# Substitution by substitution: a minibinder against a VOC domain-containing protein

The target is a VOC domain-containing protein.

Target sequence: MFGTTKAYSGFSVNDIEAARTFYGDTLGLRVSEEHGMLILHIAGDRDILVYPKQDHTPATYTILNFPVDDIEAAVEELSRRGVRFERYDHLKADDKGIFRGGGPLIAWFTDPAGNVLSVLQET

Starting minibinder: DRYEDLARRFREAIRSSGSGPVSEEEAELVLRAVRNPKDEAEREEVLEFLRKLIRLYAIMDPKNPLLALFSELYEFLERQR

The two are predicted to dock like this:
Amino acid sequence: MFGTTKAYSGFSVNDIEAARTFYGDTLGLRVSEEHGMLILHIAGDRDILVYPKQDHTPATYTILNFPVDDIEAAVEELSRRGVRFERYDHLKADDKGIFRGGGPLIAWFTDPAGNVLSVLQET
Amino acid sequence: DRYEDLARRFREAIRSSGSGPVSEEEAELVLRAVRNPKDEAEREEVLEFLRKLIRLYAIMDPKNPLLALFSELYEFLERQR
Repeated sequence: MFGTTKAYSGFSVNDIEAARTFYGDTLGLRVSEEHGMLILHIAGDRDILVYPKQDHTPATYTILNFPVDDIEAAVEELSRRGVRFERYDHLKADDKGIFRGGGPLIAWFTDPAGNVLSVLQET
Repeated sequence: DRYEDLARRFREAIRSSGSGPVSEEEAELVLRAVRNPKDEAEREEVLEFLRKLIRLYAIMDPKNPLLALFSELYEFLERQR
């Protein structure tokens, strides 16, 4: 019954203006605001709702993943824009933060609210 | 040795996960095939299986200790050419 509806997802942040700057300016997504929430307009005519929650607690898993054709170029540009990539002690990522462990090439980072995101290149 | 340390850590992680992605029985089959695959077809089958699990955990749950273990198993098997 729901196979043809334009379902959408959402997540929370604790500072909507910081989120606007990050998702709009740093990540380059088209962003609009409605009733105090952000709407991220991602490719494929899809929307993601960003909800301001004072007691926000980040999920322990990745909430949004960005496939790219060239992860080294993407990581370099995101770093230039001020993004710092996560380093996990149990993983051997390279000096740019890219994990090359047998699946996709992938790097992780956080938004200002601590939500985990990724950029990945399928191999 | 490197294999025995990896196998011990993998078994422990699988037991701790409960109803995780791989049963204890499947874990032993994977470990046997990683150490000594029967032929190239089995080697490729196990590499593909590991790639799929690495992809899932790298995308969704990189902090899960199984990610590193799947990746180490993959690298161990891949280096045995």

Every structure and binding outcome here is computed rather than measured.

## Variant 1

I59->R + L67->F is predicted to destabilize the complex relative to the starting design, our current lead. In helix 3, R59 keeps isoleucine's contacts with target T62 and L120 and adds a backbone hydrogen bond to N65. In helix 4, F67 reaches target W108 as well as L91 and F99. Binder I54 loses target G101, but the contacts offer no clear explanation.

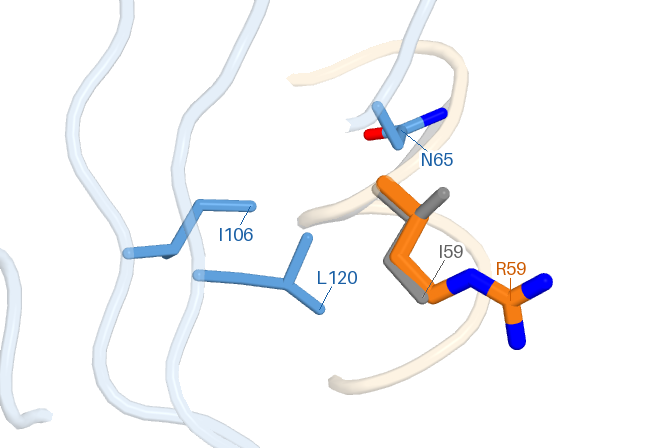
I59->R beside target N65, I106 and L120, with the old side chain gray, the new one orange and target residues blue. The close-ups each come from a single predicted structure, whose polar contacts are dashed; the text follows the consensus of the predictions, so the two can differ.

## Variant 2

With R55->Y + D61->H + P62->L, the prediction is a less stable complex. Tyrosine trades arginine's salt bridge with target E122 for a hydrogen bond. In the binder's loop, H61 finds no steady partner, and L62 loses proline's backbone hydrogen bond to target H90. Binder M60 also loses its backbone pairing with target T62, so weakened polar anchoring is a plausible cause.

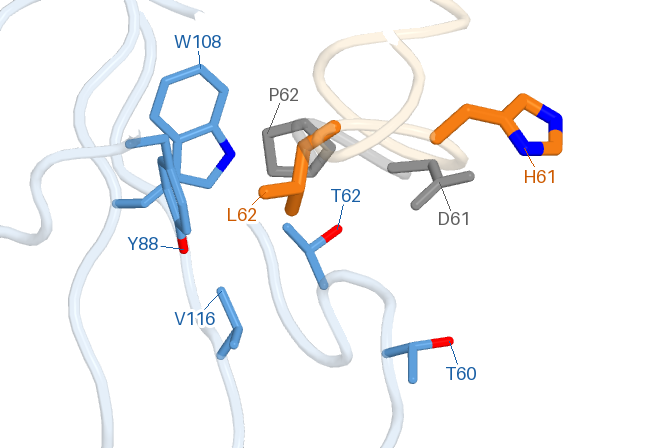
P62->L and D61->H with target T60, T62, Y88, W108 and V116.

## Variant 3

K63->D + S71->A is predicted to destabilize the complex. The loop aspartate retains target Y88 and adds T60. In helix 4, however, alanine lacks the hydroxyl that serine offers to the backbone of target G101, and that missing hydrogen bond may be the cost.

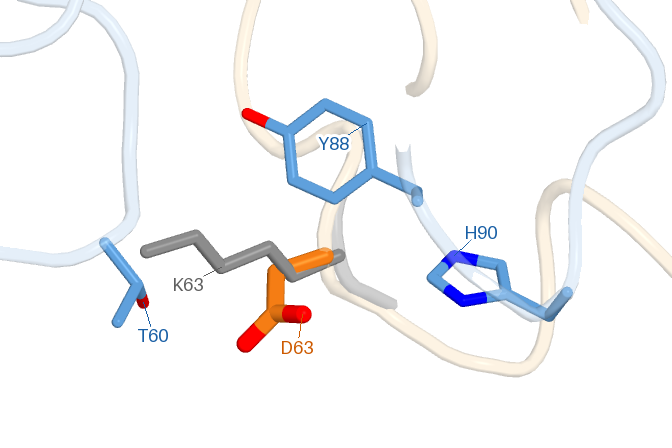
K63->D near target T60, Y88 and H90.

## Variant 4

I54->L + P62->I sharply destabilizes the modelled complex. Leucine in helix 3 covers target G102 and G103 but misses G101. I62 keeps proline's partners, yet nearby the binder loses its grip on target T62, Y88 and L120. Proline's ring may help hold the loop in shape.

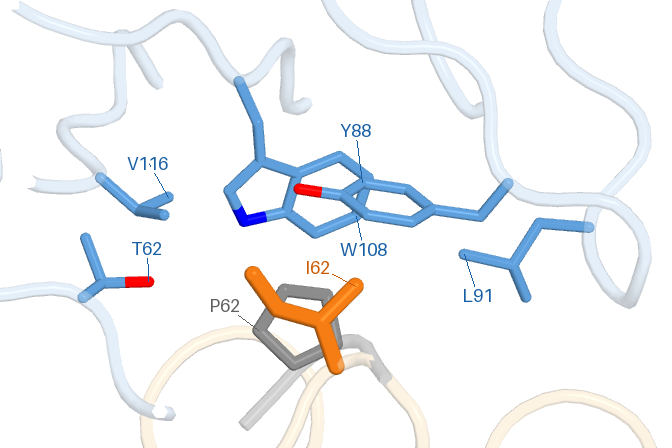
P62->I among target T62, Y88, L91, W108 and V116.

## Variant 5

Strong destabilization is predicted for R51->L + L67->M. Leucine packs against target G102, which arginine only grazes, and methionine keeps target L91 and F99. Meanwhile, binder I54 loses target G101 and G103, and binder A58 loses I106, suggesting that helix 3 sits less snugly.

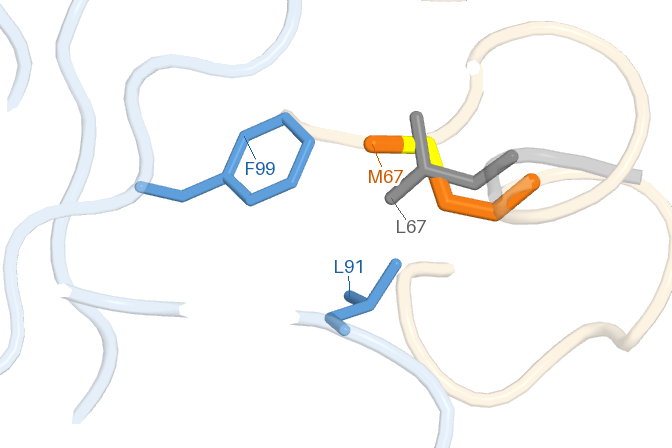
L67->M beside target L91 and F99.

## Variant 6

R51->M + K63->R + S71->P is predicted to destabilize the complex. M51 meets target G102 and R63 stays on Y88, but binder I54 and A58 shed the same contacts as in variant 5. Proline also removes serine's hydrogen bond to target G101 and may distort helix 4.

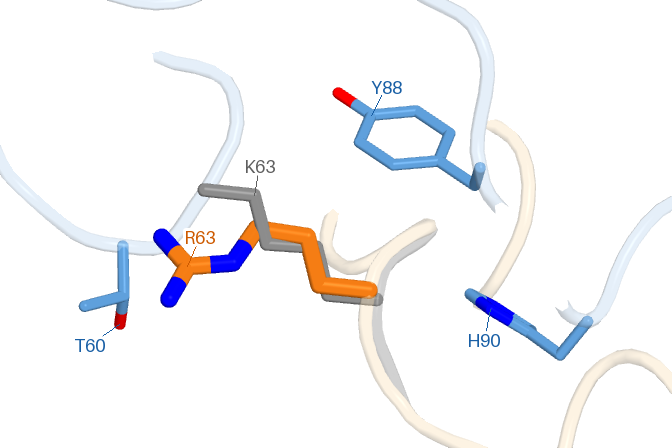
K63->R near target T60, Y88 and H90.

## Variant 7

For I59->A + K63->L + A68->H, the model predicts a far less stable complex. The original residues rest on target L120, Y88 and H90, respectively. No reliable binding pose emerges, so the new contacts are unknown, though histidine may be too bulky for alanine's place in helix 4.

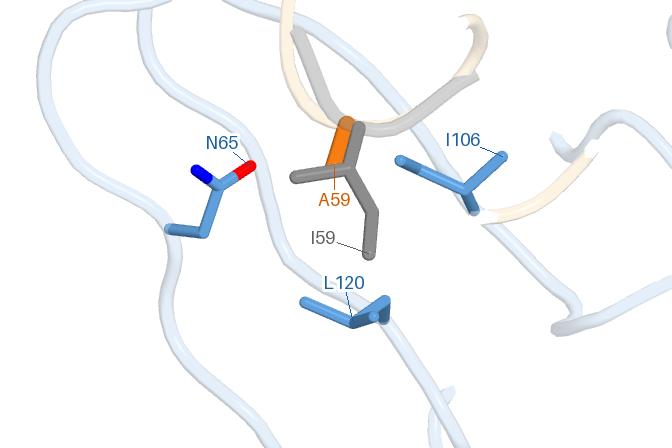
I59->A with target N65, I106 and L120.

## Variant 8

I54->Y + A68->L is predicted to destabilize the complex severely, leaving the binder's placement uncertain. In the current lead, I54 lies along the target's G101–G103 loop and A68 against target H90. Both replacements are larger, so crowding is a reasonable guess.

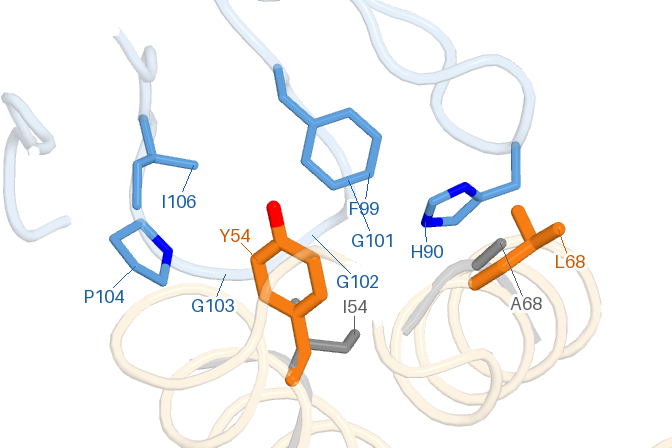
I54->Y and A68->L with target H90, F99, G101–G103, P104 and I106.

## Variant 9

Three helix 4 substitutions, A68->L + Y74->I + E75->K, greatly destabilize the predicted complex. They add bulk beside target H90, remove an aromatic ring from G102 and reverse a charge near G101. Without a dependable pose, their effects cannot be separated.

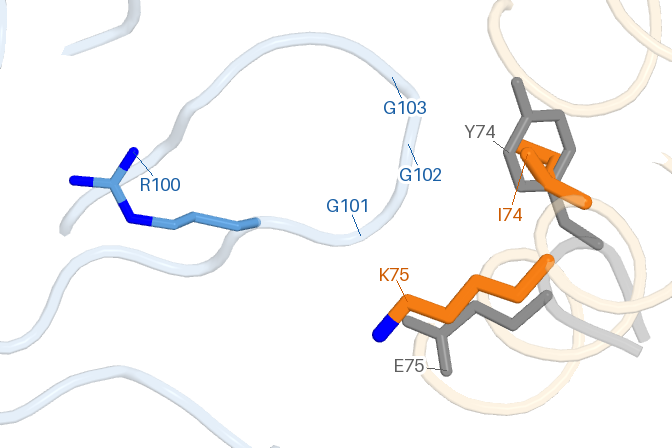
Y74->I and E75->K beside target R100 and G101–G103.

## Variant 10

R55->N + D61->A is predicted to destabilize the complex heavily, and the model cannot place the binder with confidence. Short, neutral asparagine may fail to reach target P104 and E122 as arginine does. Alanine removes a loop carboxylate that only brushes target T60.

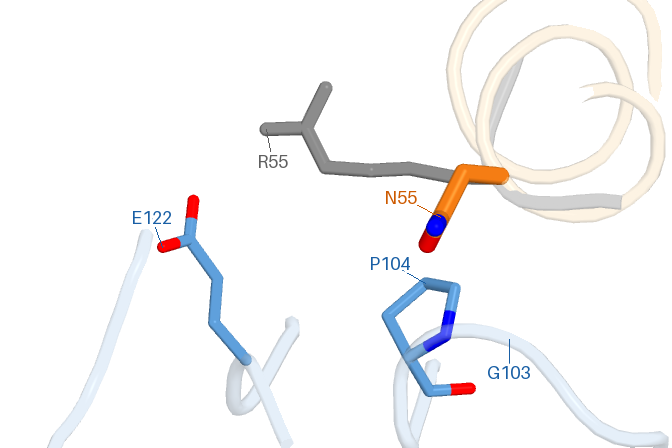
R55->N near target G103, P104 and E122.

## Variant 11

A58->E + I59->V brings a large predicted destabilization, with no trustworthy pose. In the current lead, binder A58 nestles against target I106 and hydrogen-bonds through its backbone to W108. Burying a carboxylate there would probably be costly, though valine's shorter reach toward target L120 could also matter.

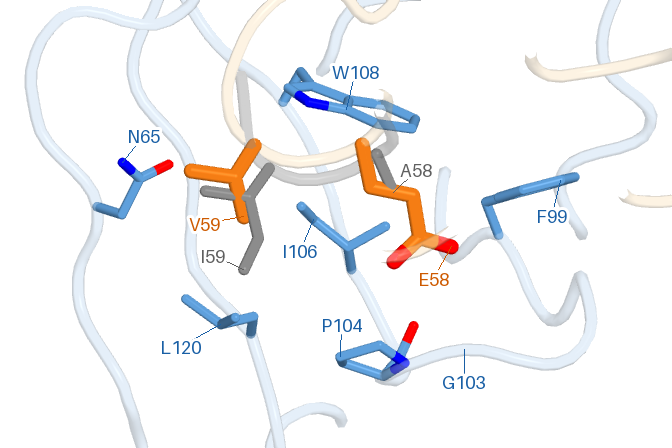
A58->E and I59->V with target N65, F99, G103, P104, I106, W108 and L120.

## Variant 12

The model expects R55->W + M60->Y to destabilize the complex. Tryptophan spreads across target G103, P104, L120 and E122 but forms no salt bridge. Y60 leans on target Y61, without methionine's backbone pairing to T62. Extra aromatic packing apparently fails to repay those polar losses.

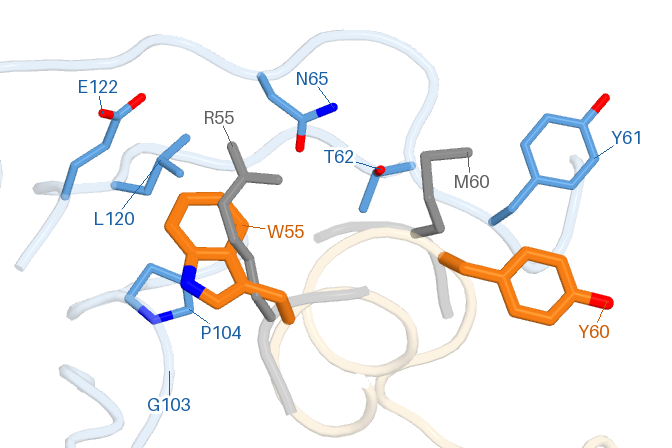
R55->W and M60->Y with target Y61, T62, N65, G103, P104, L120 and E122.

## Variant 13

A58->P + E75->A is predicted to destabilize the complex drastically, and no convincing pose remains. Binder E75 hardly meets target G101, so suspicion falls on proline, which could bend helix 3 where alanine engages target I106 and W108.

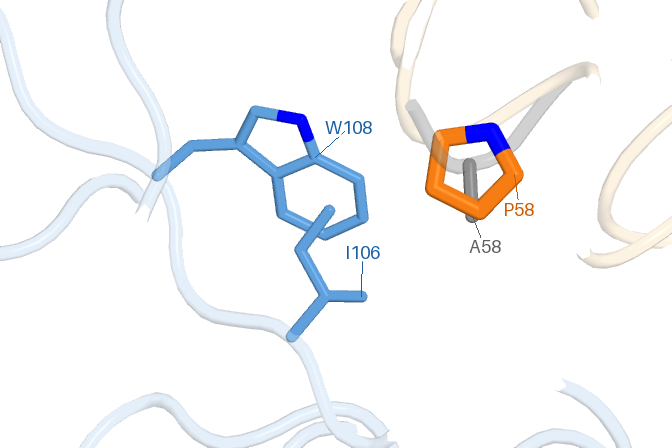
A58->P beside target I106 and W108.

## Variant 14

R55->H + I59->T + M60->G is predicted to stabilize the complex, and becomes the current lead. Histidine keeps target P104 and hydrogen-bonds to E122, so the salt bridge is dispensable in this combination. Threonine leaves target L120 to pack against N65, with a backbone hydrogen bond to it, while glycine preserves the pairing with T62.

Smaller residues may let the end of helix 3 settle against this polar patch, though no single substitution can be credited. The gain comes despite binder I54 losing target G101 and binder L67 losing F99.

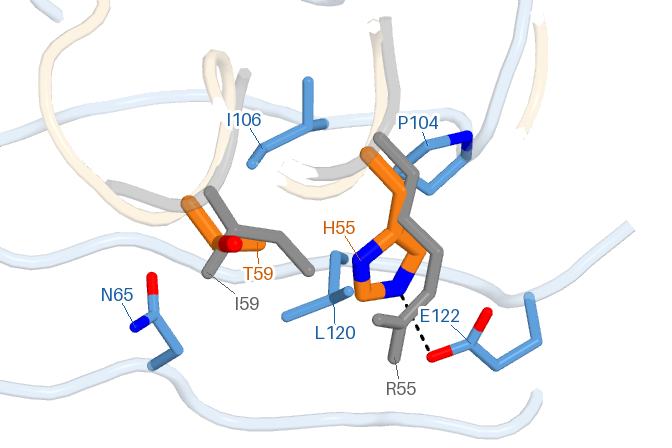
I59->T and R55->H with target N65, P104, I106, L120 and E122.

## Variant 15

Added to that lead, K63->A + A68->G is predicted to stabilize the complex, and both are carried forward. A63 keeps target Y88 and adds T60, while G68 only skims H90 and L91. Binder D61 now hydrogen-bonds to target T60 and packs against T60 and Y61. Trimming the two side chains may allow the loop a closer fit.

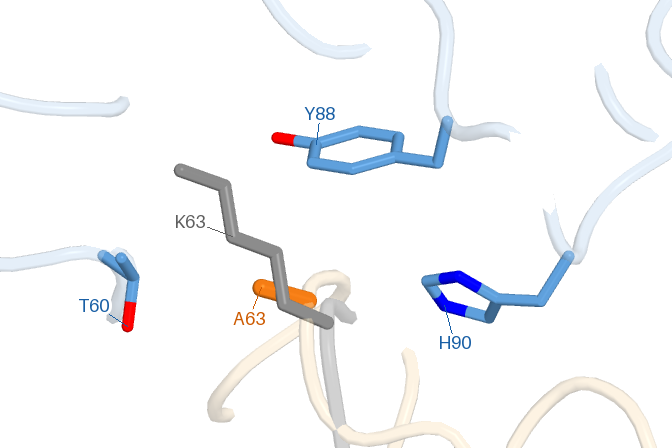
K63->A near target T60, Y88 and H90.

## Variant 16

R2->E + F49->Y leaves predicted stability essentially unchanged, so the current lead stays. Neither position, in helices 1 and 3 respectively, makes lasting contact with the target before or after.

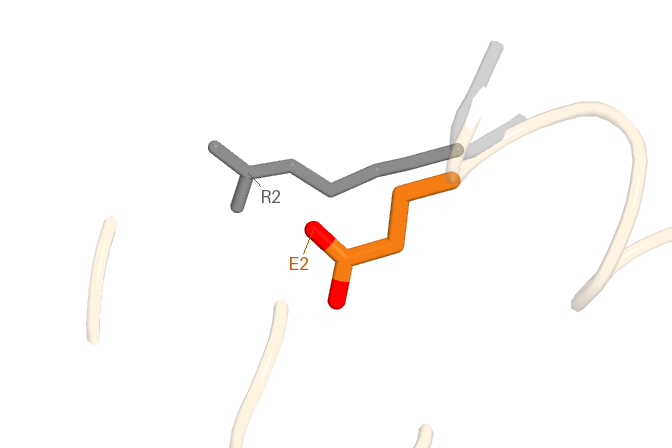
R2->E, with no target residue close enough to draw.

## Variant 17

A less stable complex is predicted for I54->N + G60->N + N64->T. N54 swaps packing on target G102 and G103 for a hydrogen bond to the G101 backbone. N60 keeps the backbone pairing with target T62 but drops a second bond to it, while T64 preserves the backbone bond to H90. Binder T59 and D61 also lose contacts with target N65 and T60, respectively, suggesting a looser fit.

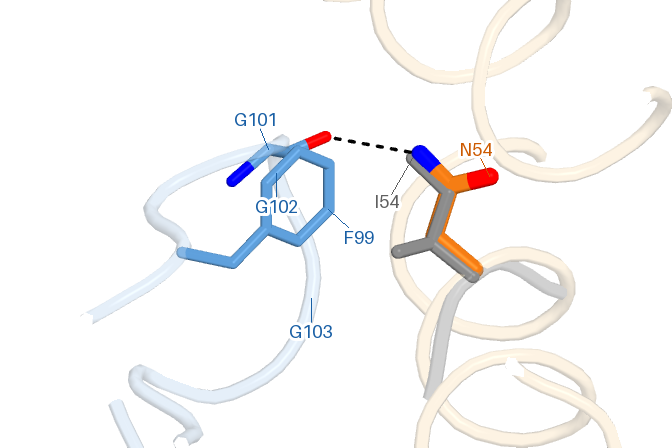
I54->N beside target F99 and G101–G103.

## Variant 18

D61->P + A63->Y + S71->G is predicted to destabilize the complex markedly. Y63 retains target T60 and Y88, but proline gives up aspartate's hydrogen bond to T60, and glycine loses serine's bond to target G101 and its packing on F99. Losing both polar anchors probably contributes.

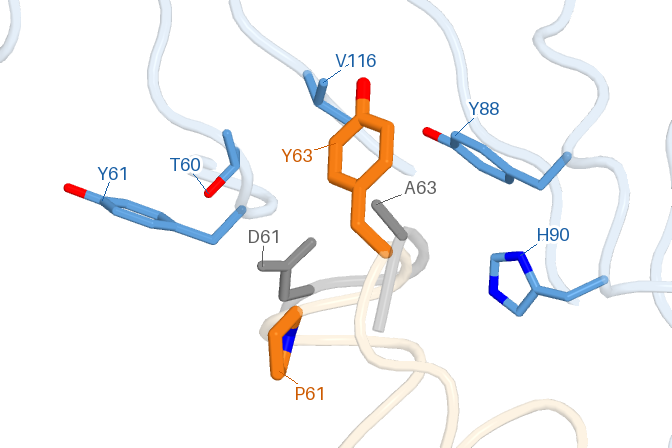
A63->Y and D61->P with target T60, Y61, Y88, H90 and V116.

## The final design

The best design is variant 15, carrying R55->H + I59->T + M60->G + K63->A + A68->G. Its complex is predicted to be far more stable than the starting one, with a confidently modelled interface.

Final sequence: DRYEDLARRFREAIRSSGSGPVSEEEAELVLRAVRNPKDEAEREEVLEFLRKLIHLYATGDPANPLLGLFSELYEFLERQR

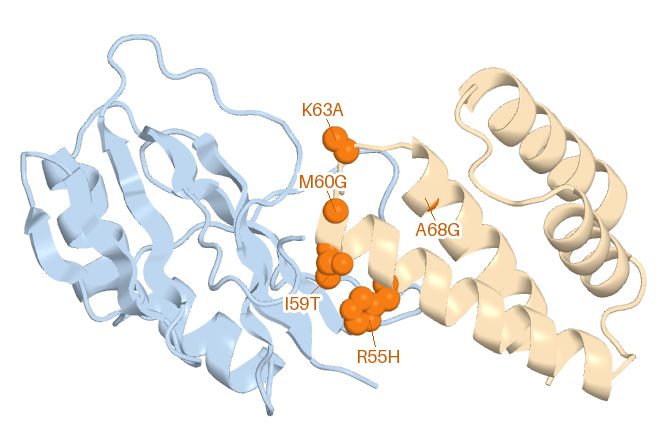
The final complex, with the target pale blue, the binder pale orange and side chains that differ from the start as orange spheres.

## What this target wants

Every variant combines substitutions, so preferences at individual positions are inferences.

In helix 3, the predictions favor hydrophobic I54 against the target's glycine loop, small A58 against I106 and W108, and a hydrogen-bonding residue such as H55 for target P104 and E122. Compact T59 and G60 bring the binder's backbone to target N65 and T62.

In the loop, they favor D61 hydrogen-bonding to target T60, rigid P62 on Y88 and W108, and small A63 beside T60 and Y88. The backbones of binder P62 and N64 engage target H90.

In helix 4, they favor L67 on target L91 and W108, minimal bulk at 68, the S71 hydroxyl for target G101, and aromatic Y74 over G102.

The predictions argue against bulk at binder position 68, charge or proline at 58, replacing P62 or S71, and trading backbone hydrogen bonds for larger side chains.